Mutating a minibinder against a Prunus UDP-glycosyltransferase

The starting design was an 80-residue minibinder against a UDP-glycosyltransferase 71A15-like protein from Prunus, possibly just one domain of it. All structures and outcomes here are computed predictions, and real binding may differ.

Target: MRRLVFIPGPGIGHLLSTVEIAKQLAARDHQLFITFLIMKLPFDQLFTNTDASISRRINFINLPEAHVDTQNTGPSSFFKTFVENHKTHVRAAVSESSIQSESNQARLAGLVVDMFCTTMIDVADEFGVPSYVFFTSNAGVSRSCSTSKRFETSMARTRLS

Starting binder: SFFSAYFGEARPIKGKNIIRLYVPPEVEEEFVRFLREYNFRARKYKKDGGYIFVVFFDEDDEEDEEEIERLVEGGEEVDN

Predicted starting complex, target first:
């Protein structure tokens, strides 16, 4: 059994789009466990999974809040600094026994990070696991695009042997 | 309410937020639009029928051409 730790971009929109991807992955690989590490934007509520259709092999962890010093951070760099300031929380969460869990027998197999969260690749390196970068596109997803085909192709190329 | 998602194994330059991503040809156009939309800085190389992108996530990361040359494994730099 394998565990991937997913780090979606901050905010509910990034989280929900990434959850849809995780549902597809879990449906294709019954040995795959997925743990989400959630960075909550200011003023957002903590995430609570109320969707019974989500596999029991997918779990969610709300990270502790991280603050940005707005006196020294311009608007254009706020998001990048916000993500960086969560790195210590990501490191702590990945070191948790439930992610490294021997009781679930699921081995940590890698980190899957959003294109906005690549600073977290440093954490994967510290734990000696590969990193995967993902990006999502909302334009034309429900149109003539072969969305399911693209998901499968991407996962086949990033899947650990 | 569907999303397109693409994954690539990240090959970082150690100590820098500079990431090599292989992008197959069927994904290339959409990835280029994503980079442009969010103003990511990248160098693009053609290799083995697909593309290698070296993406720079920090503005101030120093480029080391020798390290980049190793990452692109003989790919030929092309314009976006």
């Amino acid at each position: 059994m394998r565990r991937l730790v997913f780090i979606p971009g901050p905010g509910i929109g990034h989280l929900l789009s990434t959850v849809e991807i995780a549902k597809q992955l879990a449906a294709r690989d019954h040995q795959l466990f997925i743990t989400f590490l959630i960075m909550k934007l200011p003023f957002d509520q903590l995430f609570t999974n109320t969707d019974a259709s989500i596999s029991r092999r997918i779990n969610f962890i709300n990270l502790p809040e991280a603050h940005v010093d707005t006196q020294n951070t311009g608007p254009s760099s706020f998001f990048k600094t916000f993500v960086e300031n969560h790195k210590t929380h990501v490191r702590a969460a990945v070191s948790e026994s439930s992610i490294q869990s021997e009781s679930n027998q699921a081995r940590l197999a890698g980190l899957v990070v959003d294109m906005f969260c690549t600073t977290m690749i440093d954490v994967a390196d510290e734990f000696g696991v590969p990193s995967y970068v993902f990006f999502t596109s909302n334009a034309g997803v429900s149109r003539s695009c072969s969305t399911s085909k693209r998901f499968e192709t991407s996962m086949a190329r990033t899947r650990l042997s | 309410s569907f999303f397109s998602a693409y994954f690539g194994e990240a090959r970082p330059i150690k100590g820098k937020n500079i990431i090599r991503l292989y992008v197959p040809p069927e994904v290339e156009e959409e990835f280029v639009r994503f980079l442009r939309e969010y103003n990511f800085r990248a160098r693009k190389y053609k290799k083995d029928g697909g593309y290698i992108f070296v993406v720079f996530f920090d503005e101030d990361d120093e480029e080391d051409e020798e390290e980049i040359e190793r990452l692109v494994e003989g790919g030929e730099e092309v314009d976006n």

The binder's first strand paired with the target's backbone at Ser131 and Val133. On one side, binder Phe7 lay against target Ile21, Val112, Phe134 and Met155. On the other, binder Phe31, Phe34, Tyr38, Phe40 and Phe57 covered a hydrophobic patch formed by target Met115, Phe116 and Phe135.

Round 1. Y6Q made the modelled interaction much weaker. Binder Tyr6, in the first helix, had packed against target Phe135 and hydrogen-bonded to its backbone. Glutamine held no steady contact and the binder shifted, suggesting that the ring had helped seat this helix.

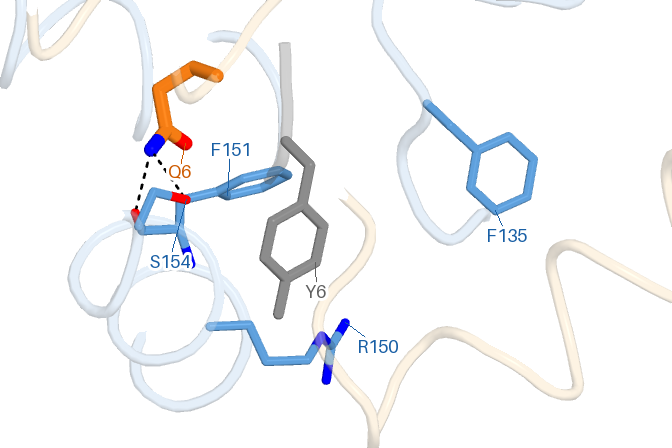
Y6Q beside target Phe135 and Arg150, with the old side chain gray, the new one orange and target residues blue. Each close-up shows one of several predicted models, with close polar atoms joined by dashes; the discussion ignores those that don't recur across predictions.

Round 2. With L21M+P24I+F34M, the modelled interaction weakened sharply, and no reliable placement emerged. Binder Leu21 had touched target Val133, Phe34 had covered the hydrophobic patch, and Pro24 had no steady partner. Flexible methionines may have fitted poorly, but the three effects could not be separated.

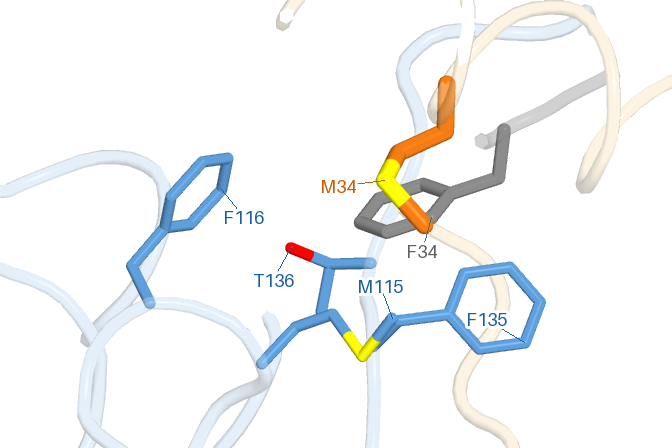
F34M near target Met115, Phe116 and Phe135.

Round 3. G8L strengthened the modelled interaction and became the current lead. Leucine kept the first strand's backbone hydrogen bond to target Val133 and added packing on target Phe135, although binder Glu9 left target Tyr132. Leucine probably helped by covering nonpolar surface and favoring a strand more than glycine does.

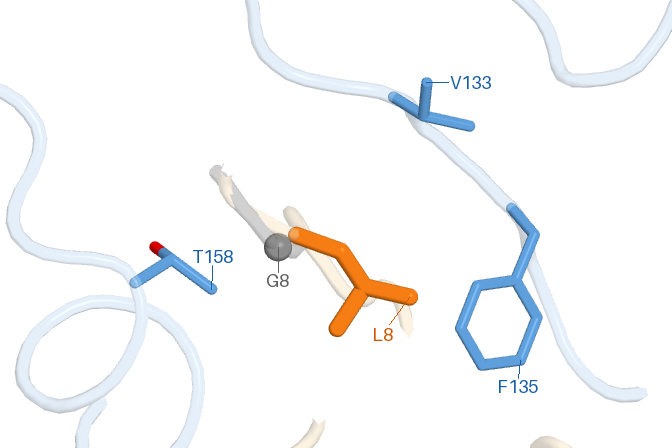
G8L with target Val133 and Phe135.

Round 4. L35M+F40E+F57Y left the modelled interaction far weaker. Binder loop residue Phe40 had packed on target Met115 and Phe116, whereas glutamate found no lasting partner. Tyr57 gained hydrogen bonds to target Lys80 and Met115, position 35 still only grazed Met115, and the pose moved. A charge beside the hydrophobic patch was a plausible cause.

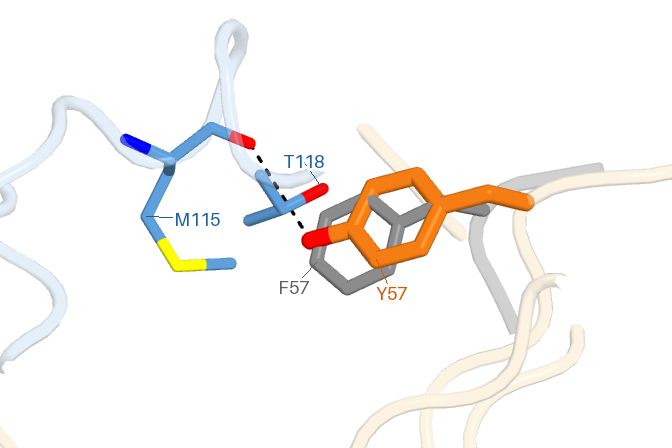
F57Y with target Met115 and Thr118.

Round 5. For E26D+F31E, the modelled interaction was much weaker. In the binder's second helix, Glu26 had formed a salt bridge with target Arg157, and Phe31 had rested on target Met115 and Phe135. Neither replacement held a contact, and the binder docked differently, perhaps because burying glutamate on that patch is costly.

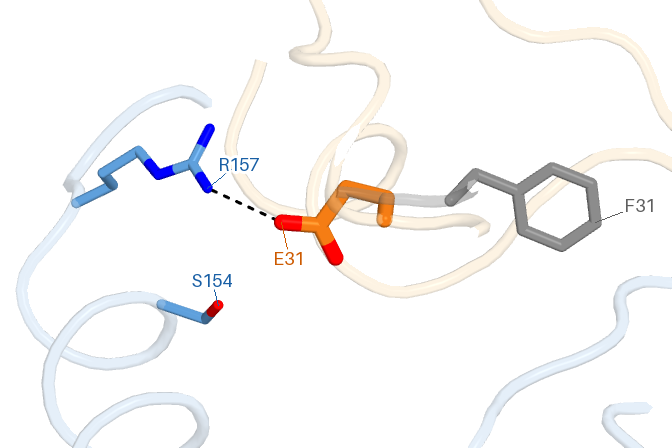
F31E with target Ser154 and Arg157, the earlier binder overlaid on the new pose.

Round 6. P12F+N17K+F34I greatly weakened the modelled interaction, leaving the binder's position uncertain. Binder Pro12 had sat on target Ile121 and Asp125, and Asn17 had hydrogen-bonded to target Thr118. As in round 2, binder Phe34 lost its ring, a suggestive overlap, though other mutations accompanied it both times.

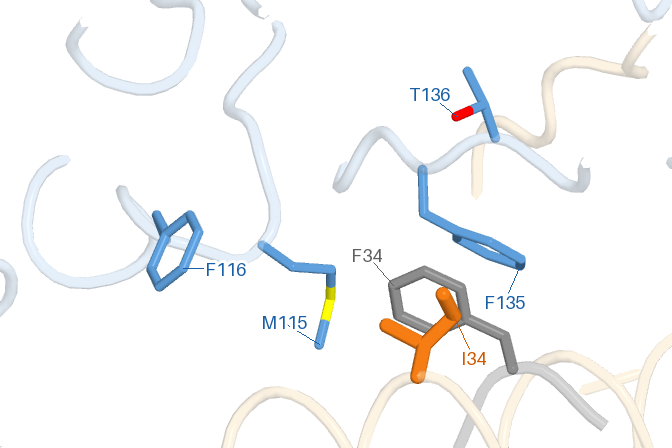
F34I near target Met115, Phe116 and Phe135.

Round 7. Y6Q, now on the Leu8 background, weakened the modelled interaction. Glutamine retained the backbone bond and packing with target Phe135 but lost tyrosine's hydrogen bond to target Arg150. Binder Asn17 also lost its bond to target Thr118. Glutamine seemed a poor substitute for the ring even with some contacts preserved.

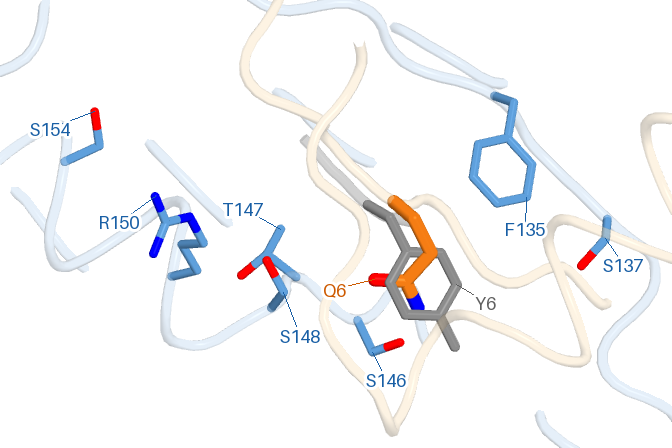
Y6Q with target Phe135, Ser137 and Arg150.

Round 8. The modelled interaction became far weaker with F2T+A10L. Binder Phe2 had packed on target Ala139, while threonine merely brushed Gly140 and Val141. Binder Leu10 touched target Ser131 and Val133 but lacked alanine's backbone bond to Ser131, and the pose shifted. The larger side chain may have disturbed strand pairing.

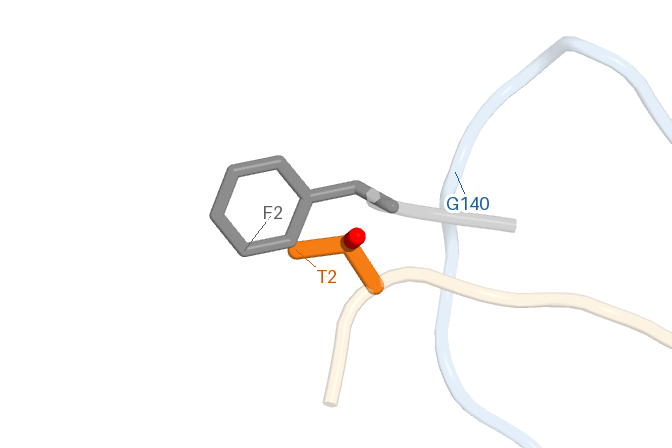
F2T near target Gly140, the earlier binder overlaid on the new pose.

Round 9. P12L+I19K+E37V gave a weaker modelled interaction. Binder Leu12 still met target Ile121 and Asp125, Lys19 still met Thr118 and Ile121, and position 37 stayed off the target. Elsewhere, binder Phe7 left target Met155 and Asn17 lost its Thr118 bond. Lysine's charge may have suited Ile121 poorly, but the contacts gave no clear explanation.

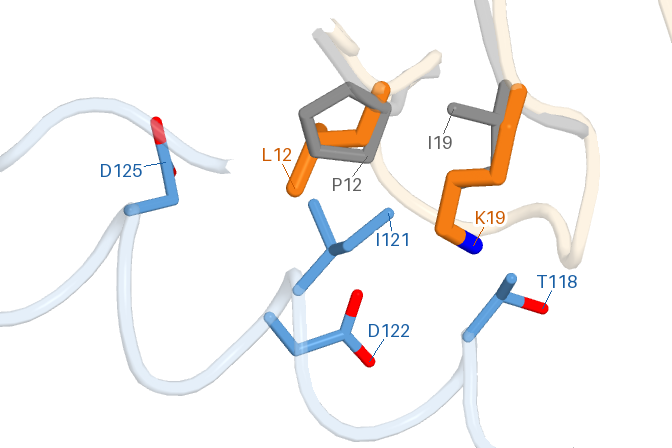
P12L and I19K with target Thr118, Ile121 and Asp125.

Round 10. With Y6H+L21I+Y38T, the modelled interaction grew stronger, and this became the current lead. Binder His6 kept a ring against target Phe135 and hydrogen-bonded to Ser137 instead of Arg150. Binder Ile21, on the second strand, reached target Met115 as well as Val133, and the smaller Thr38 still touched target Phe116. Better hydrophobic packing may have helped, though no mutation was isolated.

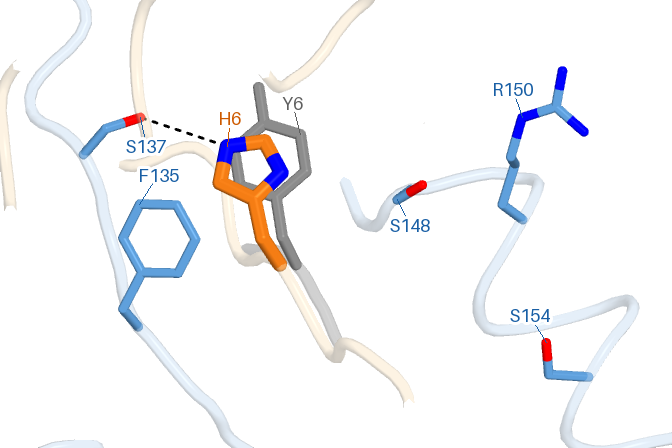
Y6H with target Phe135, Ser137 and Arg150.

Round 11. E26G left the modelled interaction essentially unchanged, so the current lead stayed. Binder Glu26 lost its salt bridge, by then with target Arg150, and glycine contacted nothing steadily. The charge pair apparently contributed little, as is common where water competes for both partners.

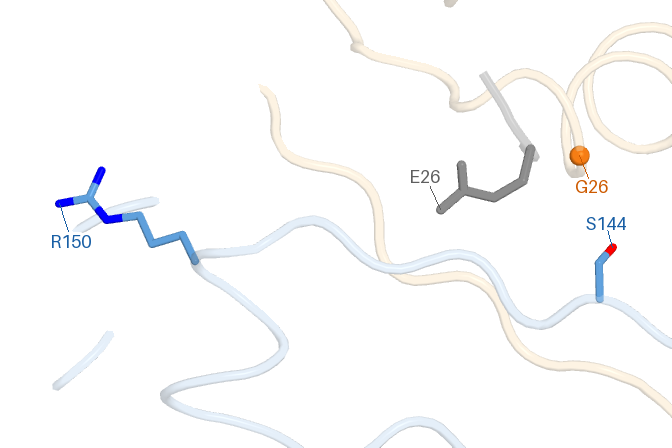
E26G with target Ser144 and Arg150.

Round 12. P24H alone made the modelled interaction much weaker. Binder Pro24 had packed against target Arg150, but histidine kept no contact, and the binder moved. Proline's rigidity may have shaped the loop leading into the second helix.

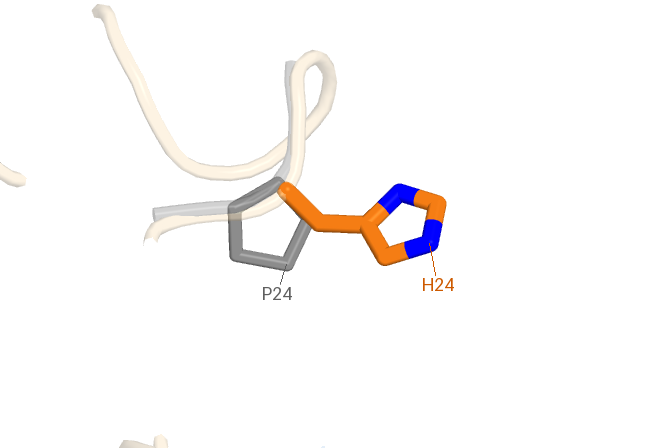
P24H, with the earlier binder overlaid on the new pose.

Round 13. After F2M+A5Q+L8F, the modelled interaction was far weaker. Binder Met2 lost phenylalanine's packing on target Ser142 and Arg143. Gln5 gained target Phe134 and Thr136 but lost a backbone bond to Ser146. Phe8 kept leucine's contacts, yet binder Val27 left target Phe135 and Phe34 left Phe116, so the added bulk may have displaced the second helix.

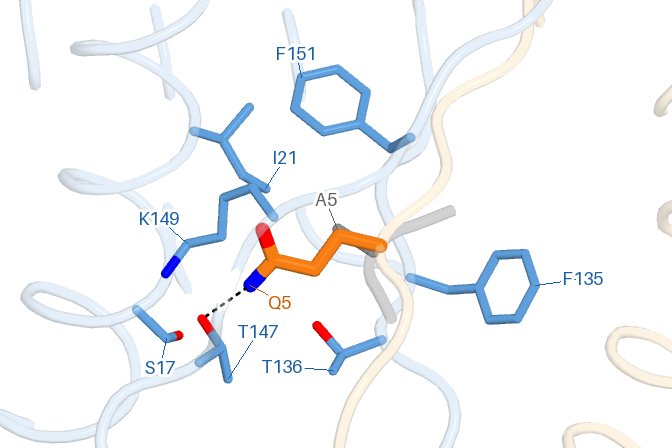
A5Q with target Ser17, Ile21 and Thr136.

Round 14. H6Y+E37L produced a stronger modelled interaction and became the current lead. The pose shifted: the binder's restored Tyr6 packed on target Ile21, giving up histidine's contacts with Phe135 and Ser137, and binder Phe2 settled against target Gln24, Leu25 and Arg28. Position 37 still had no steady partner. The reseated first helix probably helped, though either mutation could have caused the move.

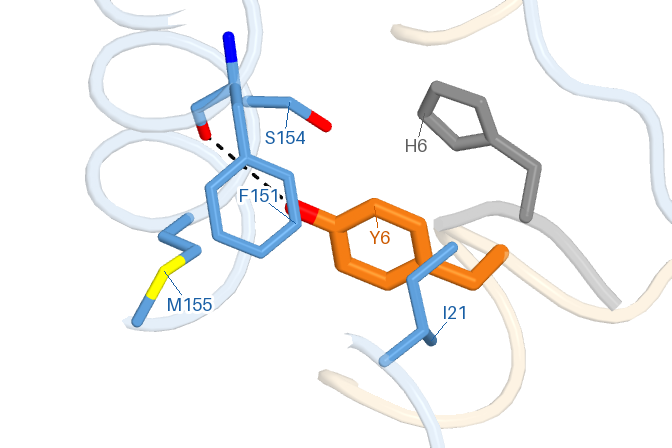
H6Y with target Ile21, Phe151 and Met155, the earlier binder overlaid on the new pose.

Round 15. Y6F+F7S+D58T weakened the modelled interaction severely, and no dependable pose remained. Binder Phe7 had nestled among target Phe6, Ile21, Val112 and Phe134, a site that small, polar serine would hardly fill. That seemed the likeliest cause, but binder Tyr6 also lost its hydroxyl, and Asp58 the charge that paired with target Lys80.

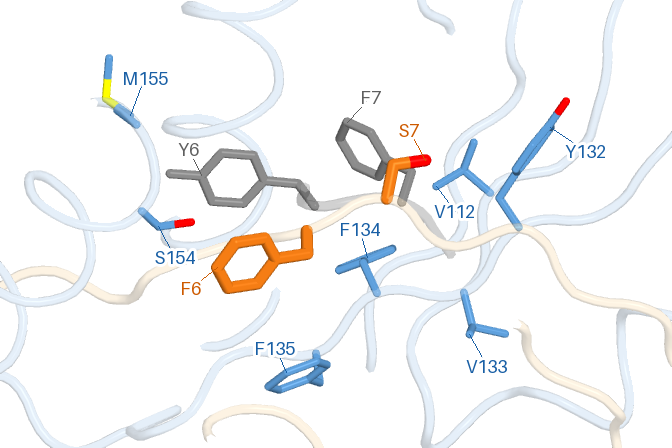
Y6F and F7S laid onto the earlier pose, near target Val112, Phe134 and Phe135.

Round 16. E9H+N17H resulted in a much weaker modelled interaction. Binder His9 still packed on target Tyr132, but His17 lost asparagine's hydrogen bond to target Thr118 and only skimmed Glu84 and Thr119. The pose shifted, taking binder Phe2 off the target helix. Histidine may have been too bulky for that loop site.

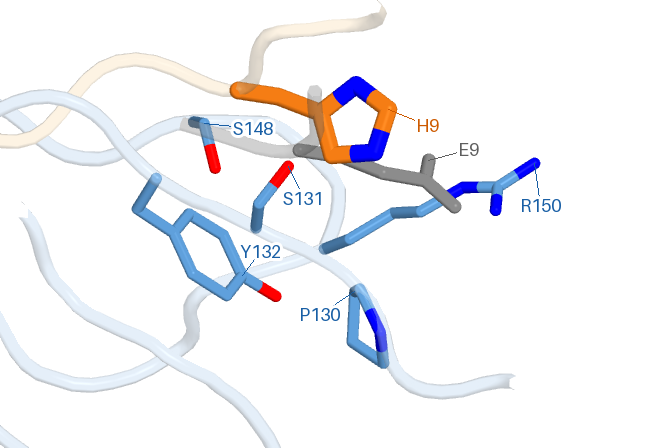
E9H with target Ser131 and Tyr132.

The best design came from round 14 and carried G8L+L21I+E37L+Y38T relative to the start. Its modelled interaction was much stronger than the starting design's, with a confidently predicted interface.

Final binder: SFFSAYFLEARPIKGKNIIRIYVPPEVEEEFVRFLRLTNFRARKYKKDGGYIFVVFFDEDDEEDEEEIERLVEGGEEVDN

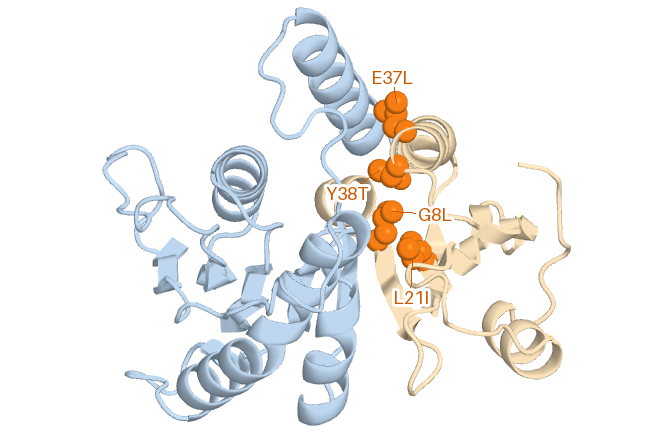
The final complex, target pale blue and binder pale orange, with side chains that differ from the start as orange spheres.

The predictions favor a binder strand paired with target Ser131 and Val133, with leucine over glycine at binder position 8 and, tentatively, alanine at 10. On one flank, they favor aromatics at binder positions 2, 3, 6 and 7 against the nonpolar surface around target Ile21, Leu25 and Phe134. On the other, they favor phenylalanines at binder positions 31, 34, 40 and 57, with isoleucine at 21, over target Met115, Phe116 and Phe135. Binder Pro24 and the bond from Asn17 to target Thr118 also look worth keeping, while the salt bridge from binder position 26 appeared dispensable. The predictions disfavor glutamine at binder position 6 and, on evidence from combined mutations, charged or small polar replacements for the hydrophobic anchors at 7, 19, 31 and 40.